# A helical minibinder against a bacterial Aha1-like domain

The binder covers a surface where aromatic side chains from short helices, strands and a loop lie among small and polar residues. This surface belongs to a bacterial Activator of Hsp90 ATPase homologue 1/2-like C-terminal domain-containing protein, and the 86-residue minibinder meets it with two helices.

Target sequence: MNQNLIMKKNISIQTSISKVWNALIDPEVIKLYLFGTQAISDWKEGSSIIFTGVWNGKEYKDHGTILKLEKEKMFRYNYWSSFSGVANIPENYSILTFELKPEGNFTSLSLTQENFPNPAAYEHSDVGWNQALNILKENLEK

Starting binder: SEEIEKLIEQAKALLEEAPKLAKKLRREEEEAEEEGGSSSAASAAAETRQQLMRVMWILRYVLAIIRYVIEEEERERRRRRRRERQ

This is the structural model for those sequences.
């Protein structure tokens, strides 16, 4: 009601743009920075993207649709979490946008997430992506 | 209300799982130290640590959503009472 919460993160990674891009779309690398989360997709614009794992013997699934997939430039998808406490309808999906730019020997990674259904979803993403991006940067700068 | 009940059940399950993972992690870390930090024991501990981080991250989210929904219901109740008194 009162605020449009927009999450923005920017990091600079001392590696090639191709390696940063691969980290966004390779499920084995995604597992490393998303705490063991499995990503499943055909990796094409319009394809579903599913984030899943198991807790207490049960599978959970969060999902969305890939909106843009421009190699080494932009990856955008919408997203709904089964833990969000809101109905699975289009109005409740947030949108994540990753943008890459070369900066000499570094790659600039920008992440924006918008259209959060509530402040708790914003806080969850803010905390999680701070940790995830640090892990990603450390992994790629090895 | 039905959505909150599901979230409460999920929180209960996560609260049961987190201590088990923490105990498992401590055991695996002790085994890695006894083996001089061998890659096998260290790999098991790393995997368990990721699982615990994920469980805690999801638990924090579920609890935050429950709190948010309860607080919104209280705000609506107060607004309704104020209008009825006017």
């Amino acid at each position: 009601m009162n605020q449009n919460l927009i999450m923005k993160k920017n990091i600079s990674i001392q590696t090639s743009i191709s390696k940063v891009w691969n980290a966004l779309i390779d499920p084995e690398v995604i597992k490393l920075y998303l705490f063991g989360t499995q990503a499943i997709s055909d990796w094409k614009e319009g394809s579903s993207i599913i984030f899943t794992g198991v807790w207490n013997g049960k599978e959970y699934k969060d999902h969305g649709t890939i909106l843009k997939l421009e190699k080494e430039k932009m990856f955008r998808y919408n997203y709904w979490s089964s833990f969000s406490g809101v109905a699975n309808i289009p109005e409740n999906y947030s949108i994540l946008t990753f943008e890459l730019k070369p900066e000499g020997n570094f790659t600039s990674l920008s992440l924006t997430q918008e259209n959060f259904p509530n402040p708790a979803a914003y806080e969850h993403s803010d905390v999680g992506w701070n940790q995830a991006l640090n892990i990603l940067k450390e992994n790629l700068e090895k | 209300s039905e959505e909150i009940e599901k979230l409460i059940e999920q929180a209960k399950a996560l609260l049961e799982e987190a201590p088990k993972l923490a105990k498992k992690l401590r055991r695996e870390e002790e085994e890695a130290e006894e083996e001089g930090g061998s890659s096998s024991a260290a790999s098991a501990a790393a995997e368990t640590r990721q699982q615990l981080m994920r469980v805690m991250w999801i638990l924090r989210y579920v609890l935050a959503i429950i709190r948010y929904v309860i607080e919104e219901e209280e705000r609506e109740r107060r607004r309704r009472r104020r209008r009825e008194r006017q």

All structures and binding effects described here come from computation, not experiment. Each variant is compared with the parent sequence, the best design up to that point, and every replacement is in the binder.

## 1. A64L

A64, on the second helix, only grazes the target's A120. With leucine there, predicted binding is essentially unchanged. L64 rests against A120 and E123, while binder A13 loses the target's N56. The site appears to have room for a larger side chain without rewarding it.

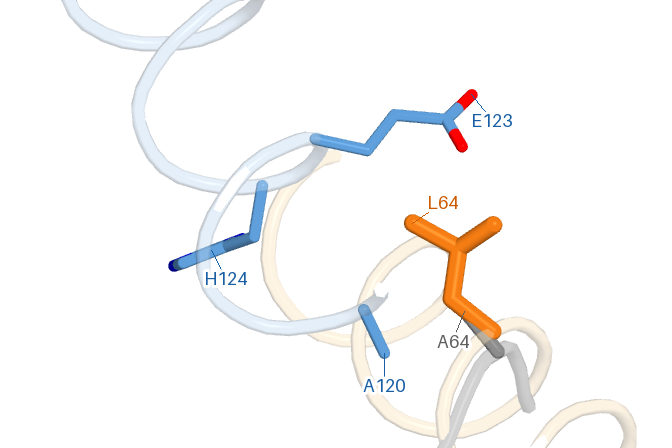
A64L beside target A120, E123 and H124, with the old side chain gray, the new one orange and target residues blue. In every panel, a dashed line is a polar contact in that particular model; the text goes by what most predictions agree on, which may be fewer bonds.

## 2. R60G and Y68N

On the second helix, R60 brushes the target's V127, and Y68 lies against its N118 and P119. This variant is predicted to bind worse. The model finds no reliable placement for it. Glycine may weaken the helix, and asparagine cannot cover a proline as an aromatic ring does, but the two effects cannot be separated.

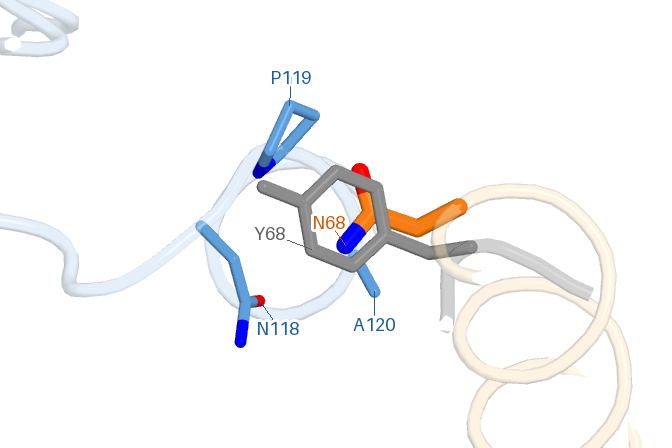
Y68N near target N118, P119 and A120.

## 3. R60I and Y68R

The same positions, facing the target's V127 and its N118 and P119, now take isoleucine and arginine. The pair is predicted to diminish binding sharply. Again the binding arrangement is uncertain. Trading a flat ring for a flexible, charged chain could be costly beside P119, though R60I may share the blame.

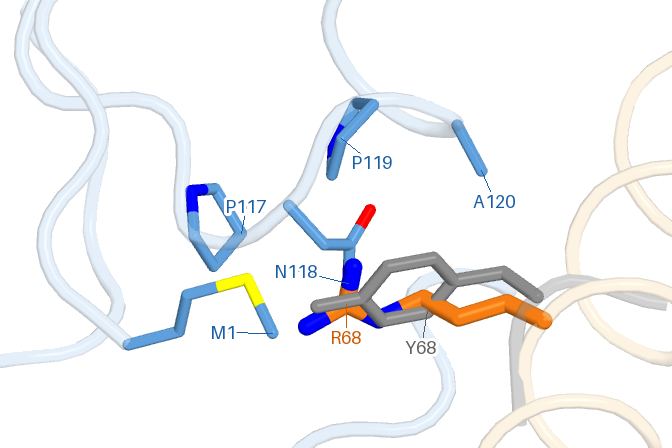
Y68R with target M1, P117, N118, P119 and A120.

## 4. Q10V and A64T

Q10, on the first helix, touches the target's W55 and F83, while A64 just reaches its A120. The modelled interface is about as good as before. V10 keeps both aromatic partners and T64 meets A120, although binder Q50, R54 and Y68 each give up an interaction. Position 10 seems not to need its amide.

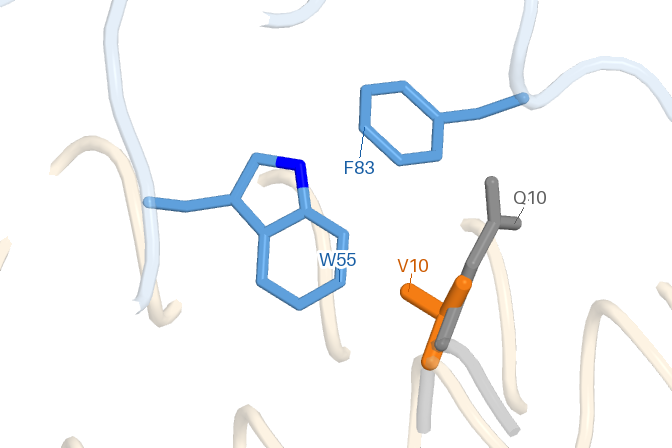
Q10V beside target W55 and F83.

## 5. R60I

R60, with its marginal contact to the target's V127, is now replaced alone. The result is expected to be a weaker binder. No dependable complex emerges, and so slight a contact does not explain the loss. Arginine may support the helix better than isoleucine or glycine. The larger drop in variant 3 suggests that Y68R does additional harm.

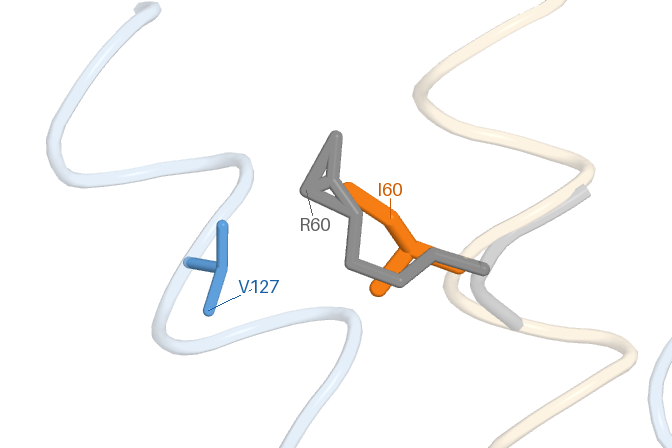
R60I next to target V127.

## 6. L14F and V62T

L14, on the first helix, sits against the target's W55, and V62, on the second, against its F83. Together the replacements are predicted to diminish binding. The model cannot position the binder with confidence. Threonine puts a hydroxyl where a methyl met an aromatic ring, a plausible cost, but L14F may also contribute.

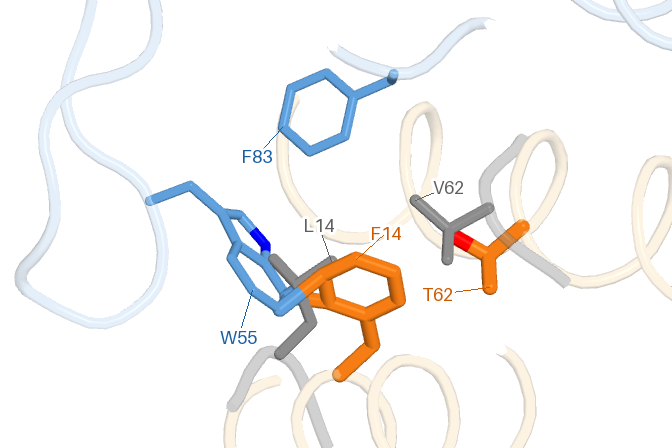
L14F and V62T with target W55 and F83.

## 7. I58R

I58, on the second helix, nestles against the target's Y60 and F83. The arginine variant is predicted to bind worse. Its placement is too uncertain to assign contacts. A long, charged side chain is probably a poor substitute for a compact hydrocarbon between these rings.

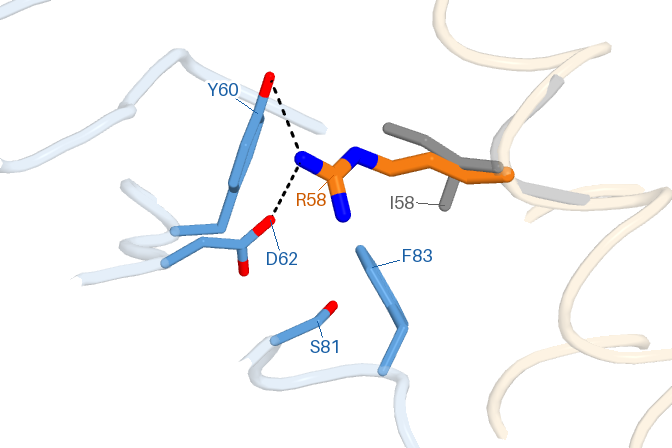
I58R among target Y60, D62, S81 and F83.

## 8. Q10K

Lysine replaces the glutamine that touches the target's W55 and F83. Predicted binding holds steady. K10 keeps both contacts and hydrogen-bonds to the backbone of target S82, while binder Q50 loses its bond to the backbone of target L32. Glutamine, valine and lysine may all serve because each offers the rings some aliphatic surface.

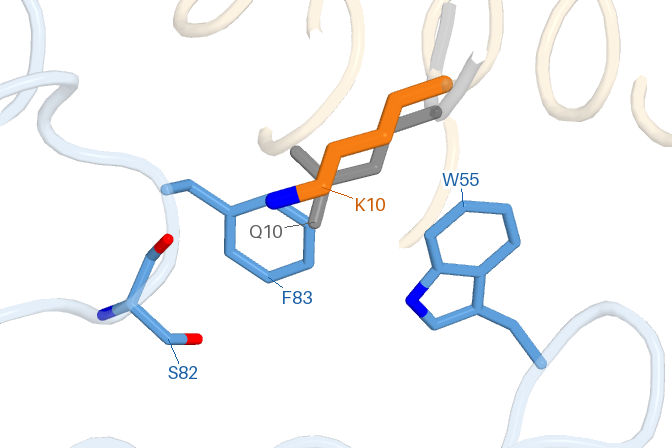
Q10K with target W55, S82 and F83.

## 9. I65T

I65, on the second helix, contacts the target's S84 and A120. With threonine, the modelled interface improves greatly. T65 stays against S84, lets go of A120 and forms a hydrogen bond to the backbone of target F83. Threonine keeps isoleucine's branched shape but is smaller and carries a hydroxyl, which likely suits the exposed backbone here. I65T is carried forward into the parent sequence.

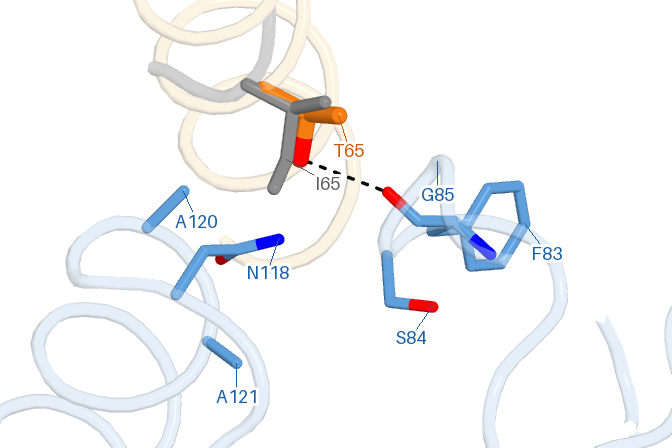
I65T with target F83, S84, G85, N118, A120 and A121.

## 10. A13Y

A13, on the first helix, lies against the target's W55 and N56. Tyrosine makes no real difference to predicted binding. Y13 keeps the W55 contact and hydrogen-bonds to the backbone of both residues, but binder E17 loses its own bond to the N56 backbone. The gain and loss may offset each other.

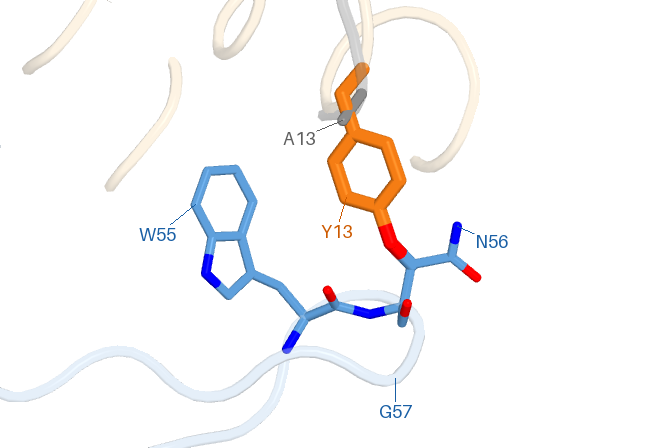
A13Y beside target W55, N56 and G57.

## 11. L7R and Y61F

L7, on the first helix, touches the target's F83. Y61, on the second, is surrounded by target F83, S84, A120, A121 and H124. The modelled interface deteriorates severely.

R7 still meets F83 and bonds to the backbone of target S82, while F61 keeps the tyrosine's neighbours and adds target S81. Binder T65 loses S84. These contacts hardly explain so large a drop. The missing hydroxyl, the new charge beside F83, or both could be responsible.

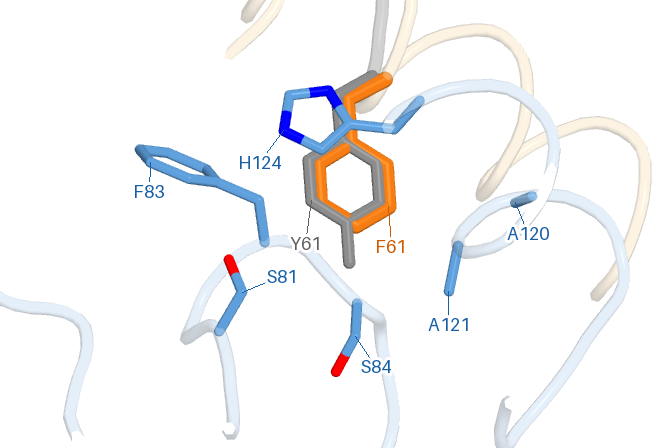
Y61F among target S81, F83, S84, A120, A121 and H124.

## 12. L14Y

Tyrosine takes the place of the leucine resting on the target's W55. The variant is predicted to bind about as well as the parent sequence. Y14 keeps that contact and adds a hydrogen bond to W55, while binder R54 loses one to the backbone of target V54. A ring evidently fits here, which points tentatively to V62T as the problem in variant 6.

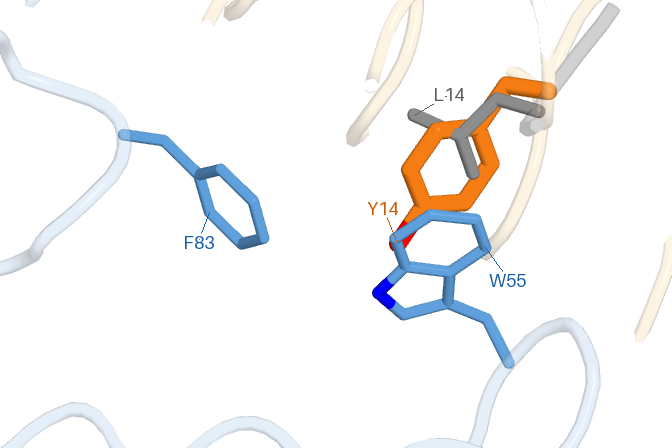
L14Y with target W55 and F83.

## 13. E17F

E17, on the first helix, touches the target's W55 and N56 and bonds to the N56 backbone. The modelled interface neither improves nor deteriorates appreciably. F17 keeps both neighbours without the hydrogen bond, and binder Q10 loses W55. The bond is either dispensable or compensated by the ring's contact.

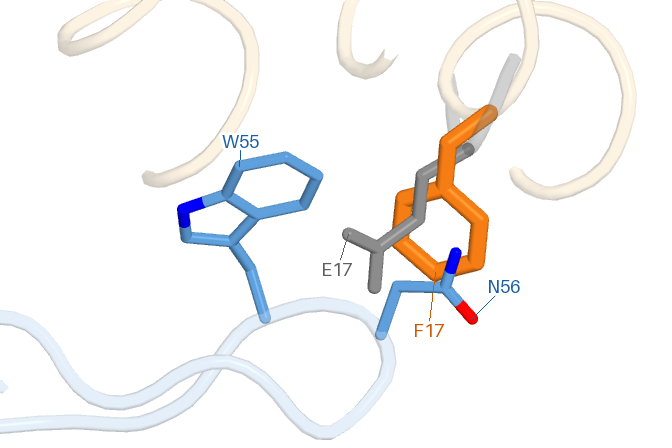
E17F beside target W55 and N56.

## 14. V62L and T65R

V62 rests on the target's F83, while T65 bonds to that residue's backbone and touches target S84. This variant is expected to be a weaker binder. L62 only skims F83, whereas R65 keeps the backbone bond and contacts both S84 and target A120. Binder Q10, A13 and Y68 each lose a contact. The added bulk may push the helices off the surface, though neither replacement can be singled out.

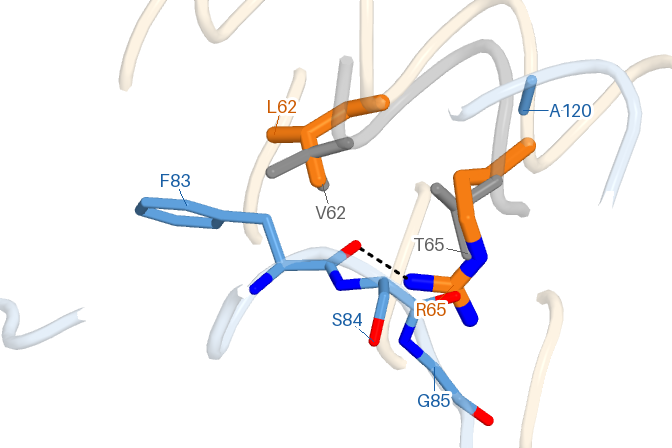
V62L and T65R with target F83, S84, G85 and A120.

## 15. L7F and L14S

These first-helix leucines touch the target's F83 and W55, respectively. Predicted binding stays level. F7 meets F83 and target G85, while S14 hydrogen-bonds to W55 and, through its backbone, to target N56. Binder V55 and I58 gain contact with W55, as Q10 loses F83, A13 loses W55 and T65 loses S84. The interface appears able to rearrange around these positions at little cost.

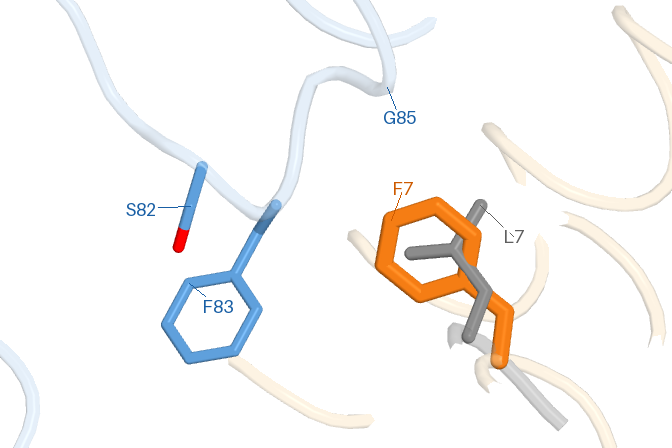
L7F near target S82, F83 and G85.

## 16. V62E

The valine against the target's F83 becomes glutamate. This replacement is predicted to diminish binding greatly. E62 still touches F83, but binder Q10 loses that ring and A13 loses target W55. A carboxylate is probably costly to shield from water here. Together with the threonine and leucine variants, this suggests that the site prefers a side chain both small and nonpolar.

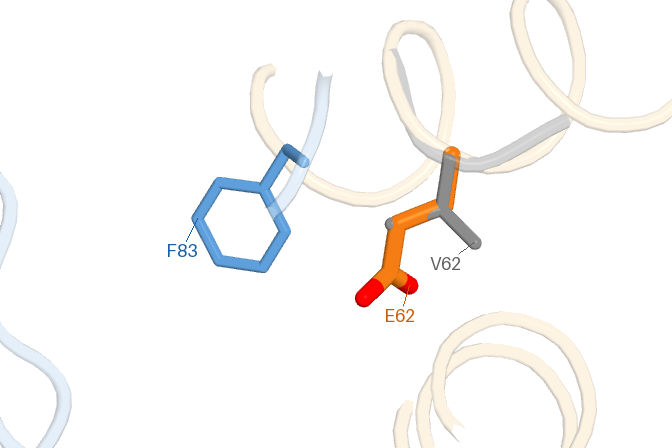
V62E against target F83.

## 17. E17F and Q50L

E17 contacts the target's W55 and N56, bonding to the latter's backbone. Q50, on the second helix, touches target F35 and bonds to the backbone of target K31. The variant is expected to be neither a stronger nor a weaker binder. F17 and L50 keep the contacts with W55, N56 and F35 but lose those bonds. Binder R54 gains a hydrogen bond to target Y60, and Q10 loses W55. Neither lost bond appears essential.

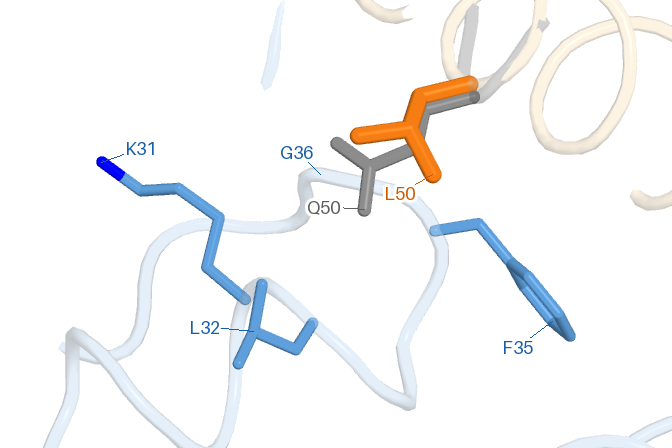
Q50L with target K31, L32, F35 and G36.

## 18. W57Q and V69L

On the second helix, W57 lies against the target's F35, H124 and G128, and hydrogen-bonds to the side chain and backbone of H124. V69 has no lasting contact with the target. The pair is predicted to boost binding.

Q57 keeps F35 and forms a hydrogen bond to target Q131, while L69 lightly brushes target G85. Binder E17 loses its bond to the backbone of target N56. A slimmer, polar residue may fit position 57 more comfortably, and leucine may stabilize the helix better than valine, but their contributions are not separated. Both replacements are kept.

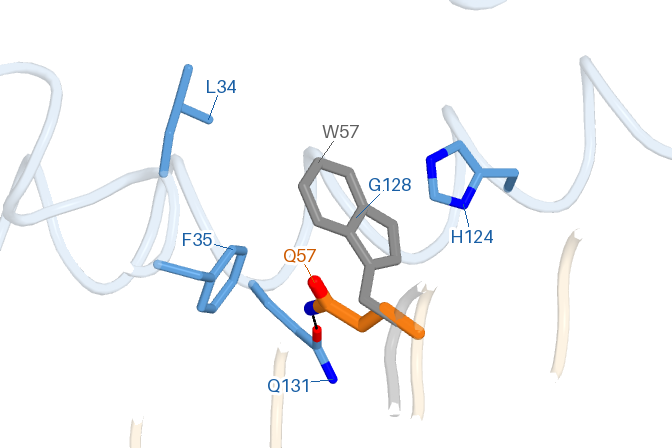
W57Q among target L34, F35, H124, G128 and Q131.

## The resulting design

The best design carries W57Q, I65T and V69L. It is predicted to bind far better than the starting binder, and its interface is modelled with confidence.

Final binder: SEEIEKLIEQAKALLEEAPKLAKKLRREEEEAEEEGGSSSAASAAAETRQQLMRVMQILRYVLATIRYLIEEEERERRRRRRRERQ

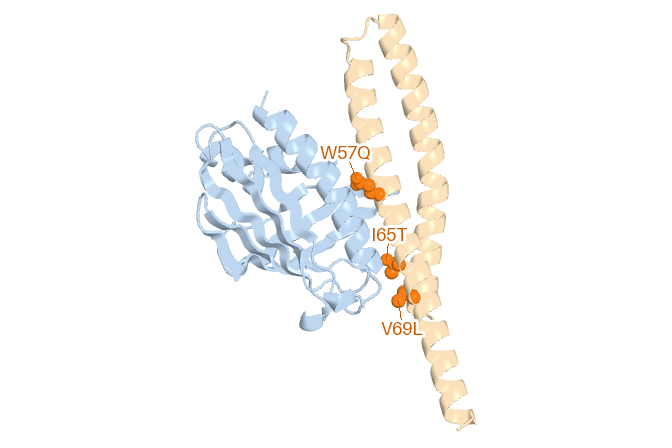
The whole final complex, with the target pale blue, the binder pale orange and the side chains that differ from the start as orange spheres.

## What this target wants

The predictions favor an interface carried by the second helix and centred on the target's F83. They favor compact nonpolar residues at binder positions 58 and 62, as in I58 and V62, and a small hydrogen-bonding residue at 65, where threonine reaches the F83 backbone. Y61, which bonds to the backbone of target S84 in the final model, and Y68, against target N118 and P119, are worth keeping, although neither is replaced alone. So is R60, despite its slight contact.

Binder Q50, M53, R54 and Q57 cover the target's F35, with glutamine at 57 favored in combination with leucine at 69. Positions 10, 13, 14 and 17 around target W55 accept varied side chains without predicted gain, as do 50 and 64.

The predictions argue against charge at 58 or 62, isoleucine at 60, added bulk at 62 and 65 together, and the pairing of L7R with Y61F. An extra hydrogen bond does not by itself promise better predicted binding. The clearest gain from a lone replacement comes where a small polar side chain meets the target's backbone beside the nonpolar centre of the interface.